How can a small protein grip a surface made largely of loops, where exposed backbone, charged side chains and aromatic rings lie side by side? Polar groups that give up water need new partners, while the rings need something shaped to rest against them. That is the problem posed by this site on a cell wall hydrolase from Sphingomonas.

Target sequence: MADQPVSLAAAVATQAMPGTISDDLRCLATAIYHEAKGEPLIGQLGVAHVILNRTRSGRFPRTVCGVVTQPGQFSFVRAGHMTSPGEGNKAYRTALSVAQLAMADKAESPVAAALYFHATHVSPNWGRQRVATIGRHIFYR

Starting binder, a miniprotein of 82 residues: MRRRLELDEFSEEDRRYLEVVARYLARQALREFPRASREEIENYVRDYKESSTKGILSKLTPEAFDEFVDRVFELYEELRRQ

Modelled complex:
């Protein structure tokens, strides 16, 4: 709670790579990598928080891997299988750092309790409340 | 993401995966709704589709989506009778 890197970029840059990547950290980082690599860090954090919010909502699986591997939800997951990039991949290391901060509750959600997101060029016409637009994503409750 | 497909336009691999998704949804729906109408199953499936705009269900035309819901409901009814 009193942990306060000056900026999200600074916080990400100072994250130590874990010696062992837990399953949930791997699932979260892999989801960030596939859904938001190339987006600003705050947008990657937004995706991380959507997944974490889902685990707490009572309307989705209760674990990060459960949410990420839901059949038919994410295009990078097939029949419960997903492939994580290697730790030498810079975008994946960034996603790991963002995921670590989010899971440790060390970076405030930029999307509040949002449960949904889509690319800005998609128009799903949801009747849900918009919470934020970050990079090329729109987030909803 | 404007391309939506009728069921026969998906690859054989994707049609098999749609069946996996349908079976998953039928099992989950039975846990949440011990008795549900087709309309209630459709609403459930639509909510699930809207959880992601990049998943395979987002690629279905409205007609294909309706056919997919029919399949989920059929599987749900089979499971409920067991």
């Amino acid at each position: 709670m009193a942990d306060q890197p000056v900026s999200l970029a600074a916080a990400v840059a100072t994250q130590a790579m874990p010696g062992t990547i837990s399953d949930d950290l791997r699932c979260l980082a892999t989801a960030i990598y596939h859904e938001a690599k190339g987006e600003p860090l705050i947008g990657q954090l937004g995706v991380a928080h959507v997944i974490l919010n889902r685990t707490r909502s009572g309307r989705f699986p209760r674990t990060v891997c459960g949410v990420v591997t839901q059949p038919g939800q994410f295009s990078f997951v097939r029949a419960g299988h997903m492939t994580s990039p290697g730790e030498g991949n810079k975008a994946y290391r960034t996603a790991l750092s963002v995921a670590q901060l989010a899971m440790a509750d060390k970076a405030e959600s930029p999307v509040a309790a949002a449960l949904y997101f889509h690319a800005t060029h998609v128009s799903p016409n949801w009747g849900r409340q918009r919470v934020a637009t970050i990079g090329r994503h729109i987030f909803y409750r | 993401m404007r391309r939506r497909l009728e069921l026969d336009e998906f690859s054989e691999e994707d049609r098999r995966y749609l069946e996996v998704v349908a079976r998953y949804l039928a099992r989950q729906a039975l846990r949440e709704f011990p008795r549900a109408s087709r309309e209630e199953i459709e609403n459930y499936v639509r909510d699930y589709k809207e959880s992601s705009t990049k998943g395979i269900l987002s690629k279905l035309t409205p007609e294909a989506f309706d056919e997919f819901v029919d399949r989920v409901f059929e599987l749900y009814e089979e499971l409920r009778r067991q």

Every structure here is computed, and every effect on binding is a judgment of a predicted interface, with nothing measured. Each variant is made from, and compared with, the best design so far, called the template.

## Variant 1: position 53

Q: With proline in place of the binder's Thr53, would binding suffer?

A: No, it is predicted to hold steady, and the template stays. In the loop after the binder's second helix, threonine rests against target His118, Val122 and Trp126. Proline keeps His118 and trades the others for Phe117, apparently an even exchange.

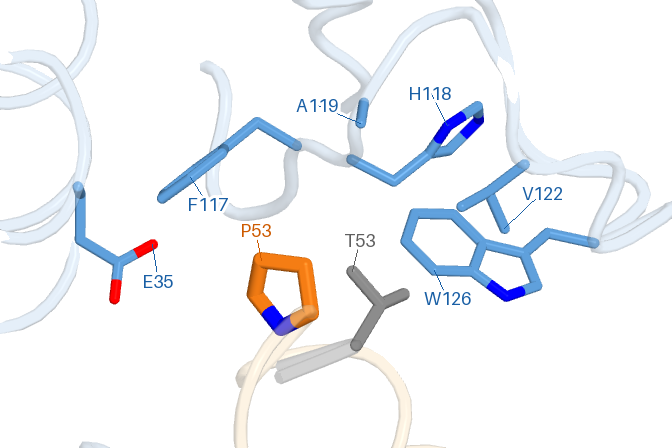
Proline (orange) in place of Thr53 (gray), with target residues including Phe117, His118 and Trp126 in blue. The close-ups each come from a single predicted structure, whose polar contacts are dashed; only those that persist from model to model count as bonds in the text.

## Variant 2: positions 21, 51 and 54

Q: Do asparagine in place of Val21, methionine in place of Ser51 and arginine in place of Lys54 hurt the binder?

A: Yes, predicted binding falls sharply. In the template, Val21 lies against target Pro71, the Ser51 backbone hydrogen-bonds to target Arg54, and Lys54 pairs with target Glu35. The variant cannot be placed reliably, so no contacts reveal which change is responsible.

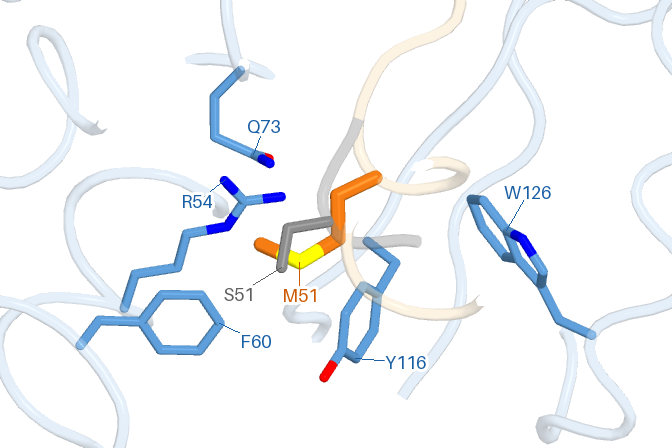
Methionine in place of Ser51, with target Arg54, Phe60 and Tyr116.

## Variant 3: positions 2 and 59

Q: Is binding enhanced by isoleucine in place of the binder's Arg2 and histidine in place of its Lys59?

A: No, the prediction is essentially unaltered, and neither is kept. Neither original loop residue holds on to the target. Isoleucine finds a nonpolar partner in target Val122, to no evident benefit, while histidine stays unengaged.

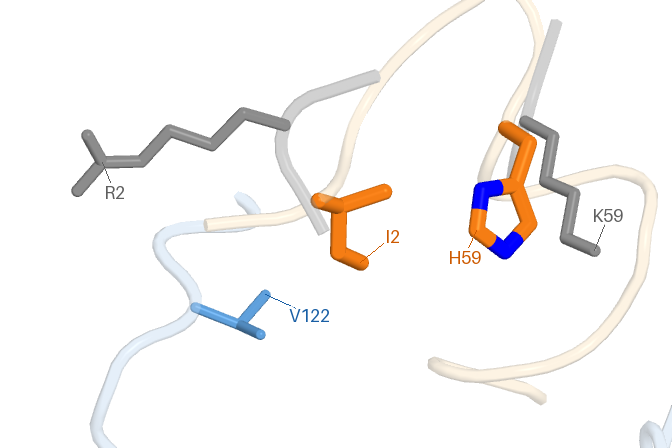
Isoleucine in place of Arg2 and histidine in place of Lys59, with target Val122.

## Variant 4: position 55

Q: If the binder had arginine in place of Gly55, would binding suffer?

A: Yes, it is predicted to suffer severely. This loop glycine just brushes target Gly72 and Gln73, and with arginine no dependable binding arrangement emerges. Glycine fits tight spaces and allows unusual backbone angles, and either property may be needed here.

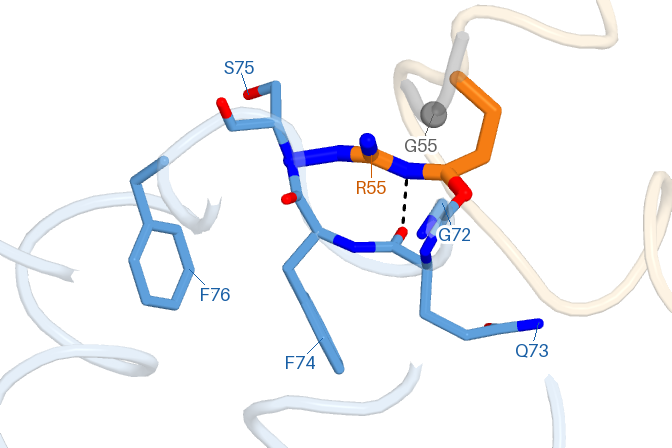
Arginine in place of Gly55, with the target stretch from Gly72 to Phe76.

## Variant 5: positions 1 and 54

Q: Do glutamate in place of Met1 and serine in place of Lys54 hurt the binder?

A: No, they help predicted binding, and this becomes the template. Binder position 1 has no lasting contact before or after. At 54, a salt bridge to target Glu35 becomes a hydrogen bond. A short side chain may meet that carboxylate with less loss of freedom than lysine, though the two changes are not separated.

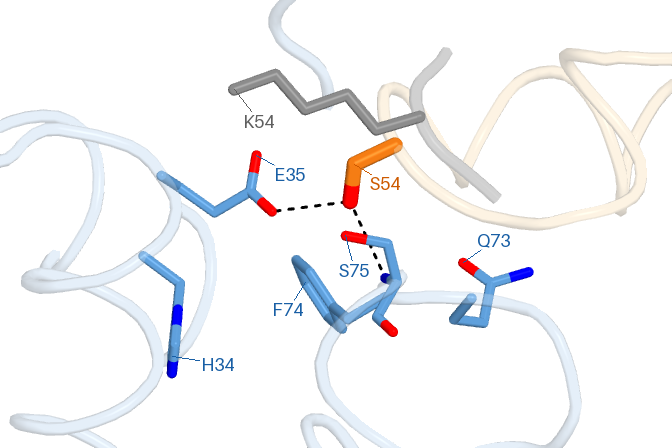
Serine in place of Lys54, with target Glu35 and Ser75.

## Variant 6: positions 17 and 54

Q: Is binding enhanced by histidine in place of the binder's Tyr17 and methionine in place of its Ser54?

A: No, it is predicted to diminish. From the first helix, Tyr17 hydrogen-bonds to the backbone of target Gly72 and leans on target Arg78, whereas histidine only grazes the surface. Methionine cannot replace serine's hydrogen bond to target Glu35, and binder Gly55 loses a backbone bond to target Gln73. Any of these losses could contribute.

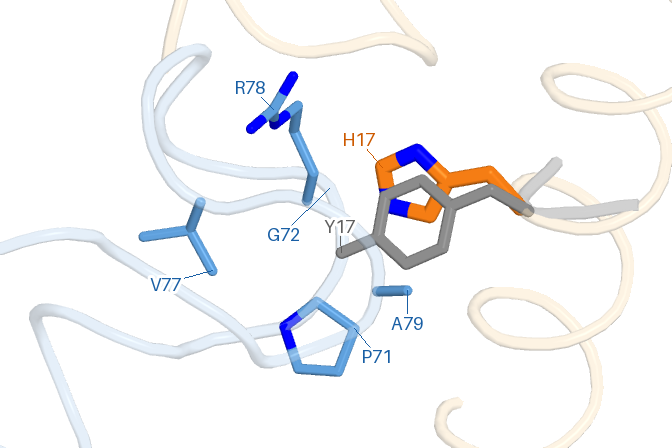
Histidine in place of Tyr17, with target Gly72, Val77 and Arg78.

## Variant 7: positions 17, 21 and 52

Q: If the binder had aspartate in place of both Tyr17 and Ser52, and isoleucine in place of Val21, would binding suffer?

A: Yes, the computed loss is large. The original residues hold the target loop from Pro71 to Gln73, and the variant finds no convincing fit. One suspect is aspartate at 52, which cannot donate the hydrogen bond that serine makes to the backbone of target Gln73.

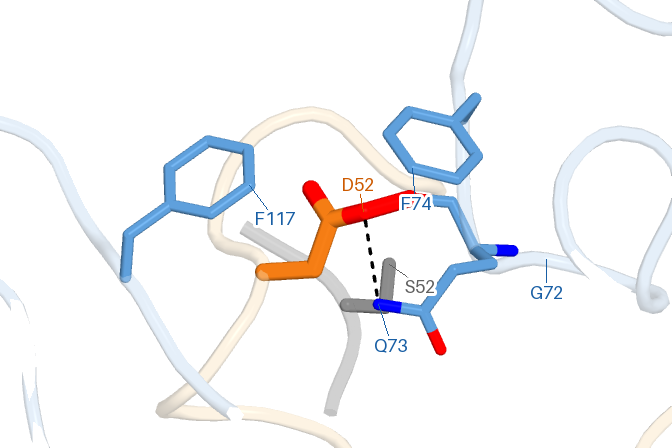
Aspartate in place of Ser52, with target Gly72, Gln73 and Phe74.

## Variant 8: positions 17 and 50

Q: Do aspartate in place of Tyr17 and glutamine in place of Glu50 hurt the binder?

A: No, modelled binding is essentially unchanged, so the template stays. Aspartate gives up tyrosine's hold on target Gly72 but forms a salt bridge with target Arg78. In the second helix, glutamine turns a salt bridge with target Arg128 into a hydrogen bond and leaves target Trp126. Gains and losses seem to cancel.

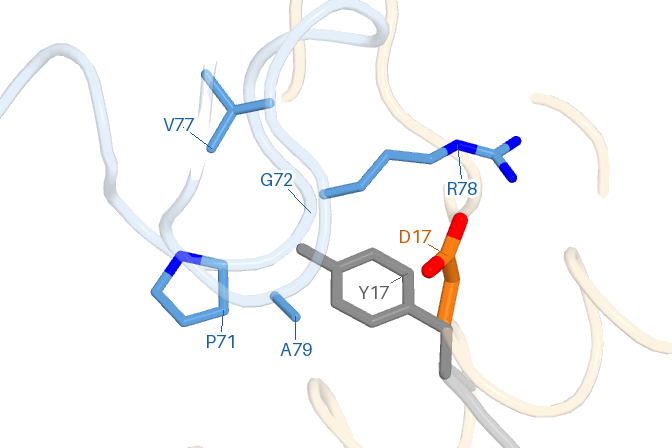
Aspartate in place of Tyr17, with target Gly72 and Arg78.

## Variant 9: positions 48, 51 and 57

Q: Is binding enhanced when the binder has phenylalanine in place of Tyr48, tyrosine in place of Ser51 and isoleucine in place of Leu57?

A: No, predicted binding is greatly diminished. Phenylalanine lacks the hydroxyl that bonds to the backbone of target Pro71, while position 57 stays marginal. The new tyrosine reaches target Arg59, Phe60 and Tyr116, so added contacts are no guarantee of improvement. The missing hydroxyl or the bulk at 51 may be responsible.

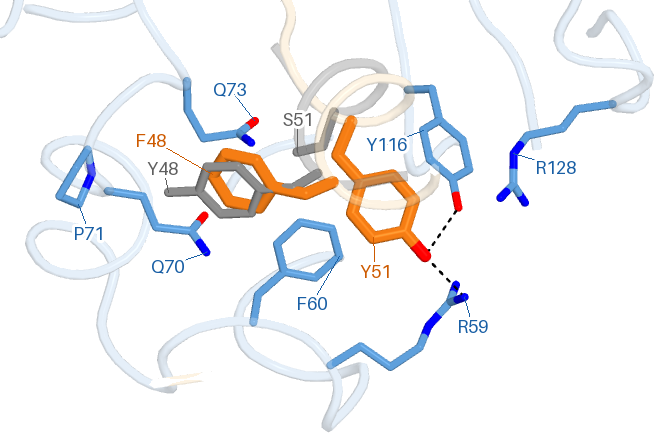
Tyrosine in place of Ser51 and phenylalanine in place of Tyr48, with target Phe60, Pro71 and Tyr116.

## Variant 10: positions 21 and 51

Q: With alanine in place of the binder's Val21 and glutamate in place of its Ser51, would binding suffer?

A: Yes, a steep drop is predicted. Alanine still meets target Pro71. Glutamate lies against target Phe60 and Tyr116, while binder Asp47 and Glu50 lose their salt bridges to target Arg128. Pressing a carboxylate against aromatic rings is plausibly costly, though alanine may share the blame.

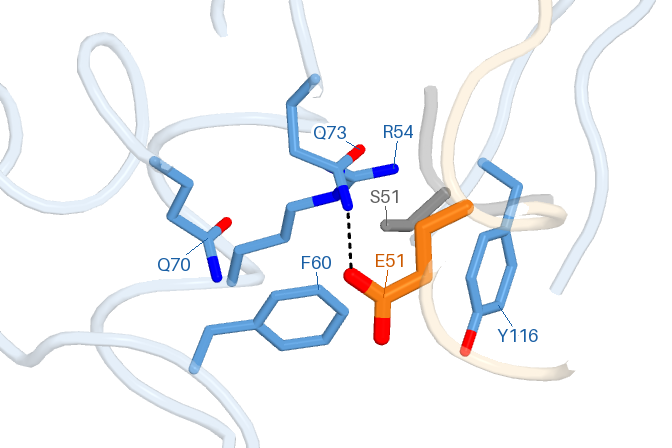
Glutamate in place of Ser51, with target Arg54, Phe60 and Tyr116.

## Variant 11: position 56

Q: Does tyrosine in place of the binder's Ile56 hurt binding?

A: Yes, it hurts predicted binding. This loop isoleucine only skims target Gly72, whereas tyrosine bonds to it backbone to backbone and also hydrogen-bonds to target Arg78. Binder Tyr17 loses its packing against Gly72, which hints at crowding, but the contacts do not clearly explain the result.

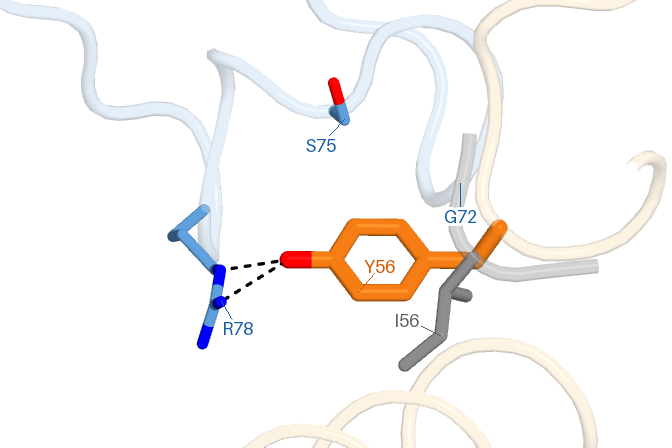
Tyrosine in place of Ile56, with target Gly72, Ser75 and Arg78.

## Variant 12: positions 1, 54 and 57

Q: Is binding enhanced when the binder has arginine in place of Glu1, lysine in place of Ser54 and glutamate in place of Leu57?

A: No, it is predicted to be far weaker. Position 1 remains free, and 57 loses its faint touch on target Gly72. Lysine gives up serine's bond to target Glu35 without recovering its earlier salt bridge. Binder Thr53 also leaves target His118, and Gly55 lets go of target Gln73, suggesting that the binder's loop shifts.

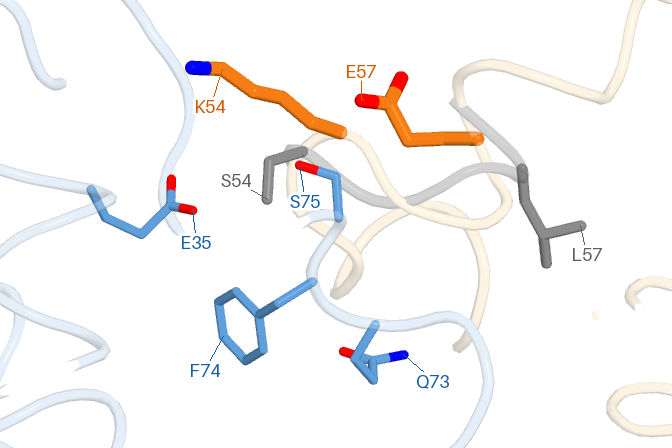
Lysine in place of Ser54 and glutamate in place of Leu57, with target Glu35, Gln73 and Ser75.

## Variant 13: position 1

Q: With glutamine in place of the binder's Glu1, would binding suffer?

A: No, it is expected to hold steady, and glutamate stays. Neither residue engages the target consistently. The charge at this terminus seems unimportant, which points indirectly to serine as the useful change in variant 5.

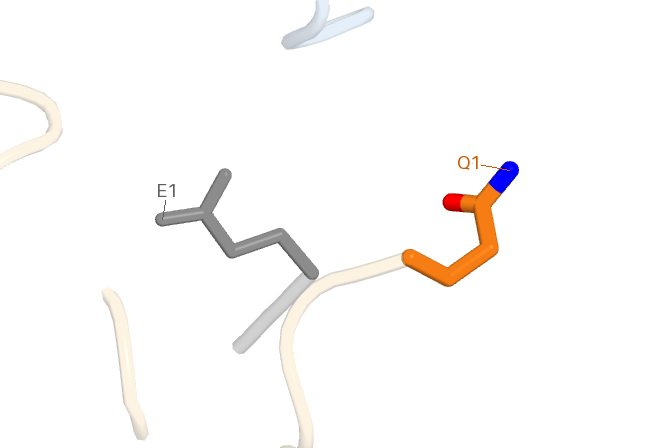
Glutamine in place of Glu1, with the old binder laid onto the new pose and no target residue near enough to draw.

## Variant 14: position 53

Q: In the present template, does proline in place of Thr53 hurt binding?

A: No, it helps in the prediction, and it is carried forward. Threonine now rests only on target His118, whereas proline sits against target Phe74 and Phe117. Its nonpolar ring suits aromatic faces and may steady the loop. The same change is neutral in variant 1, so its value appears to depend on context, perhaps on the neighboring Ser54.

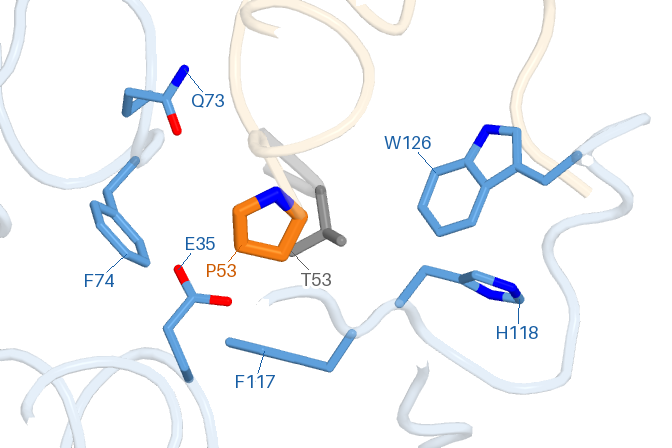
Proline in place of Thr53, with target Phe74, Phe117 and His118.

## Variant 15: positions 17, 21 and 52

Q: Is binding enhanced when the binder has histidine in place of Tyr17, lysine in place of Val21 and leucine in place of Ser52?

A: No, computed binding is much diminished, with no trustworthy complex to inspect. The changes remove the hydroxyls that bond to the backbone of target Gly72 and Gln73, and put a charge where valine meets target Pro71. Their individual costs are unknown.

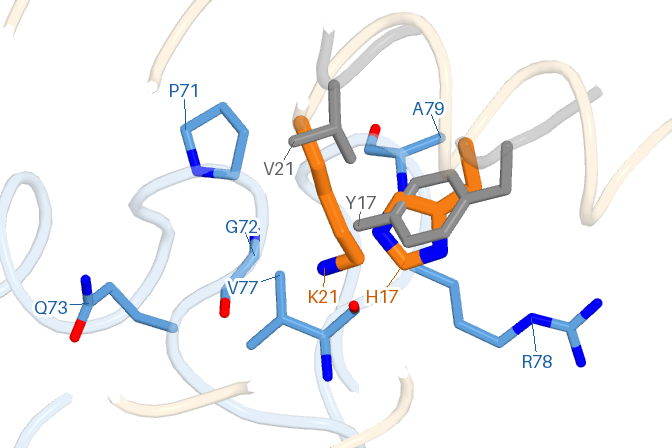
Histidine in place of Tyr17 and lysine in place of Val21, with target Pro71, Gly72 and Arg78.

## Variant 16: positions 2, 47 and 51

Q: If the binder had histidine in place of Arg2, serine in place of Asp47 and lysine in place of Ser51, would binding suffer?

A: Yes, it is predicted to suffer badly. Arg2 is peripheral, but Asp47 pairs with target Arg59 and Arg128, and Ser51 nestles against target Phe60 and Tyr116. Removing an acid and adding lysine near those arginines could cause repulsion, although the variant's placement is too uncertain to check this.

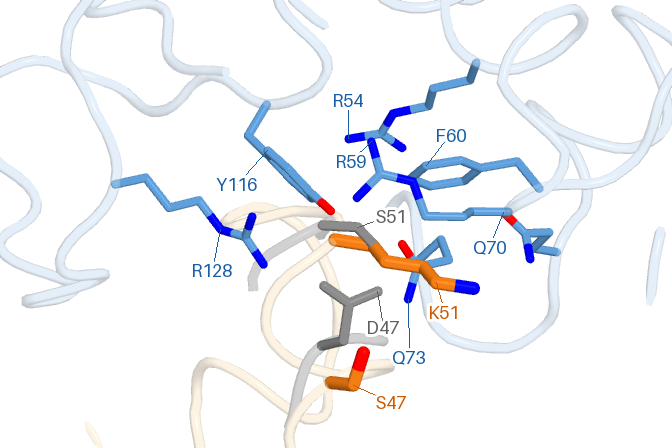
Lysine in place of Ser51 and serine in place of Asp47, with target Arg59, Tyr116 and Arg128.

## Variant 17: positions 51, 58 and 77

Q: Do alanine in place of the binder's Ser51 and leucine in place of both its Ser58 and Glu77 hurt binding?

A: No, they help modelled binding, and all three enter the template. Alanine loses serine's hydrogen bond to target Gln73 but keeps the backbone bond to target Arg54 and the fit against target Phe60 and Tyr116. A methyl group may suit those rings better than a hydroxyl. Positions 58 (loop) and 77 (third helix) make no lasting contact either way, but could act indirectly.

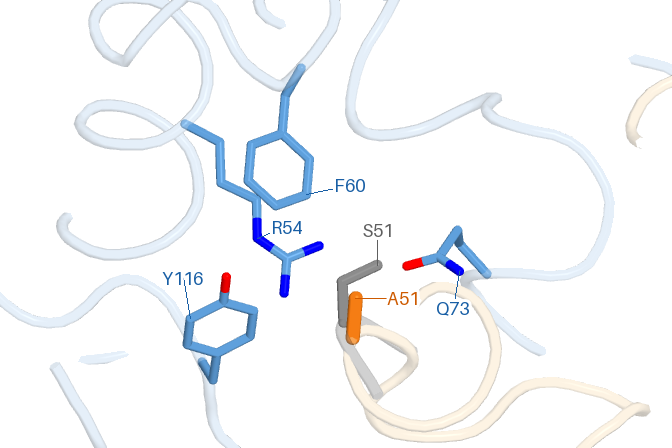
Alanine in place of Ser51, with target Arg54, Phe60 and Tyr116.

## Variant 18: positions 48 and 53

Q: Is binding enhanced by threonine in place of the binder's Tyr48 and tyrosine in place of its Pro53?

A: No, it is heavily diminished in the prediction, which yields no reliable placement. Threonine is probably too short to copy tyrosine's bond to the backbone of target Pro71, and tyrosine may not fit where proline meets target Phe74 and Phe117.

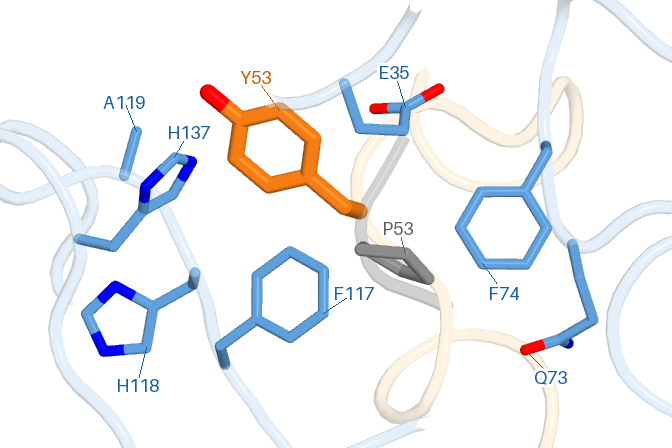
Tyrosine in place of Pro53, with target Phe74, Phe117 and His118.

## Variant 19: position 52

Q: With histidine in place of the binder's Ser52, would binding suffer?

A: Yes, a large loss is predicted. Histidine touches target Glu35, Gln73, Phe74 and Phe117 but forfeits serine's hydrogen bonds to the backbone of target Gly72 and Gln73. Binder Pro53 also slips off target Phe74. Broader contact apparently cannot replace a small, well-placed hydroxyl.

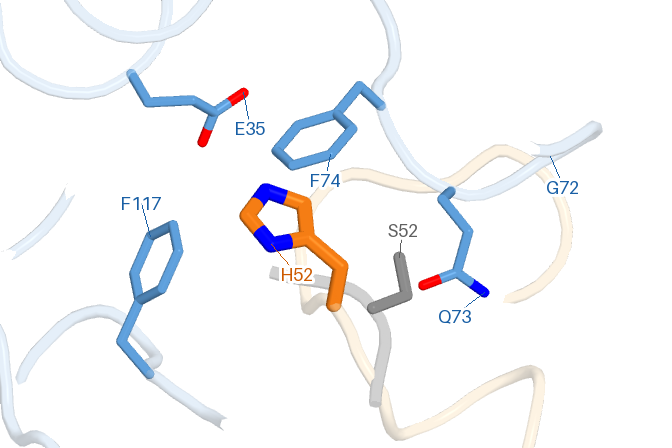
Histidine in place of Ser52, with target Gly72, Gln73 and Phe74.

The best design overall is variant 17, whose interface is confidently modelled and whose predicted binding is far better than at the start. It carries glutamate in place of Met1, alanine in place of Ser51, proline in place of Thr53, serine in place of Lys54, and leucine in place of both Ser58 and Glu77.

Final sequence: ERRRLELDEFSEEDRRYLEVVARYLARQALREFPRASREEIENYVRDYKEASPSGILLKLTPEAFDEFVDRVFELYLELRRQ

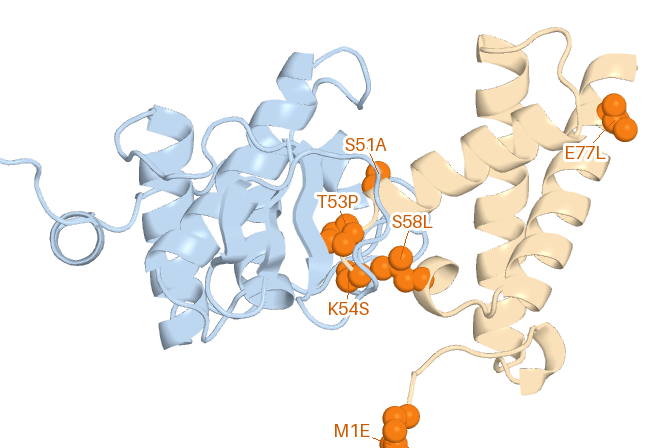
The final complex, with the target pale blue, the binder pale orange and side chains that differ from the start as orange spheres.

Against this target, the predictions favor compact residues at binder positions 51 to 55: alanine against target Phe60 and Tyr116, serine bonding to the backbone of target Gly72 and Gln73, proline against target Phe74 and Phe117, serine reaching target Glu35, and glycine alongside target Gln73. Binder Tyr17 and Tyr48 add hydrogen bonds to the target's backbone, although aspartate at 17 is tolerated in one variant. Binder Val21 and Tyr24 supply nonpolar cover for target Pro71, and the acidic Glu13 and Asp14 pair with target Arg78.

The predictions most clearly disfavor histidine at binder position 52, arginine at 55 and, less severely, tyrosine at 56, since each is tested alone. Large or charged residues at 51, long ones at 54, and replacements for Val21 or Tyr48 also look risky, though that evidence comes from combined changes. The favored binder follows the target's loop closely and satisfies its backbone, without adding bulk merely to touch more surface.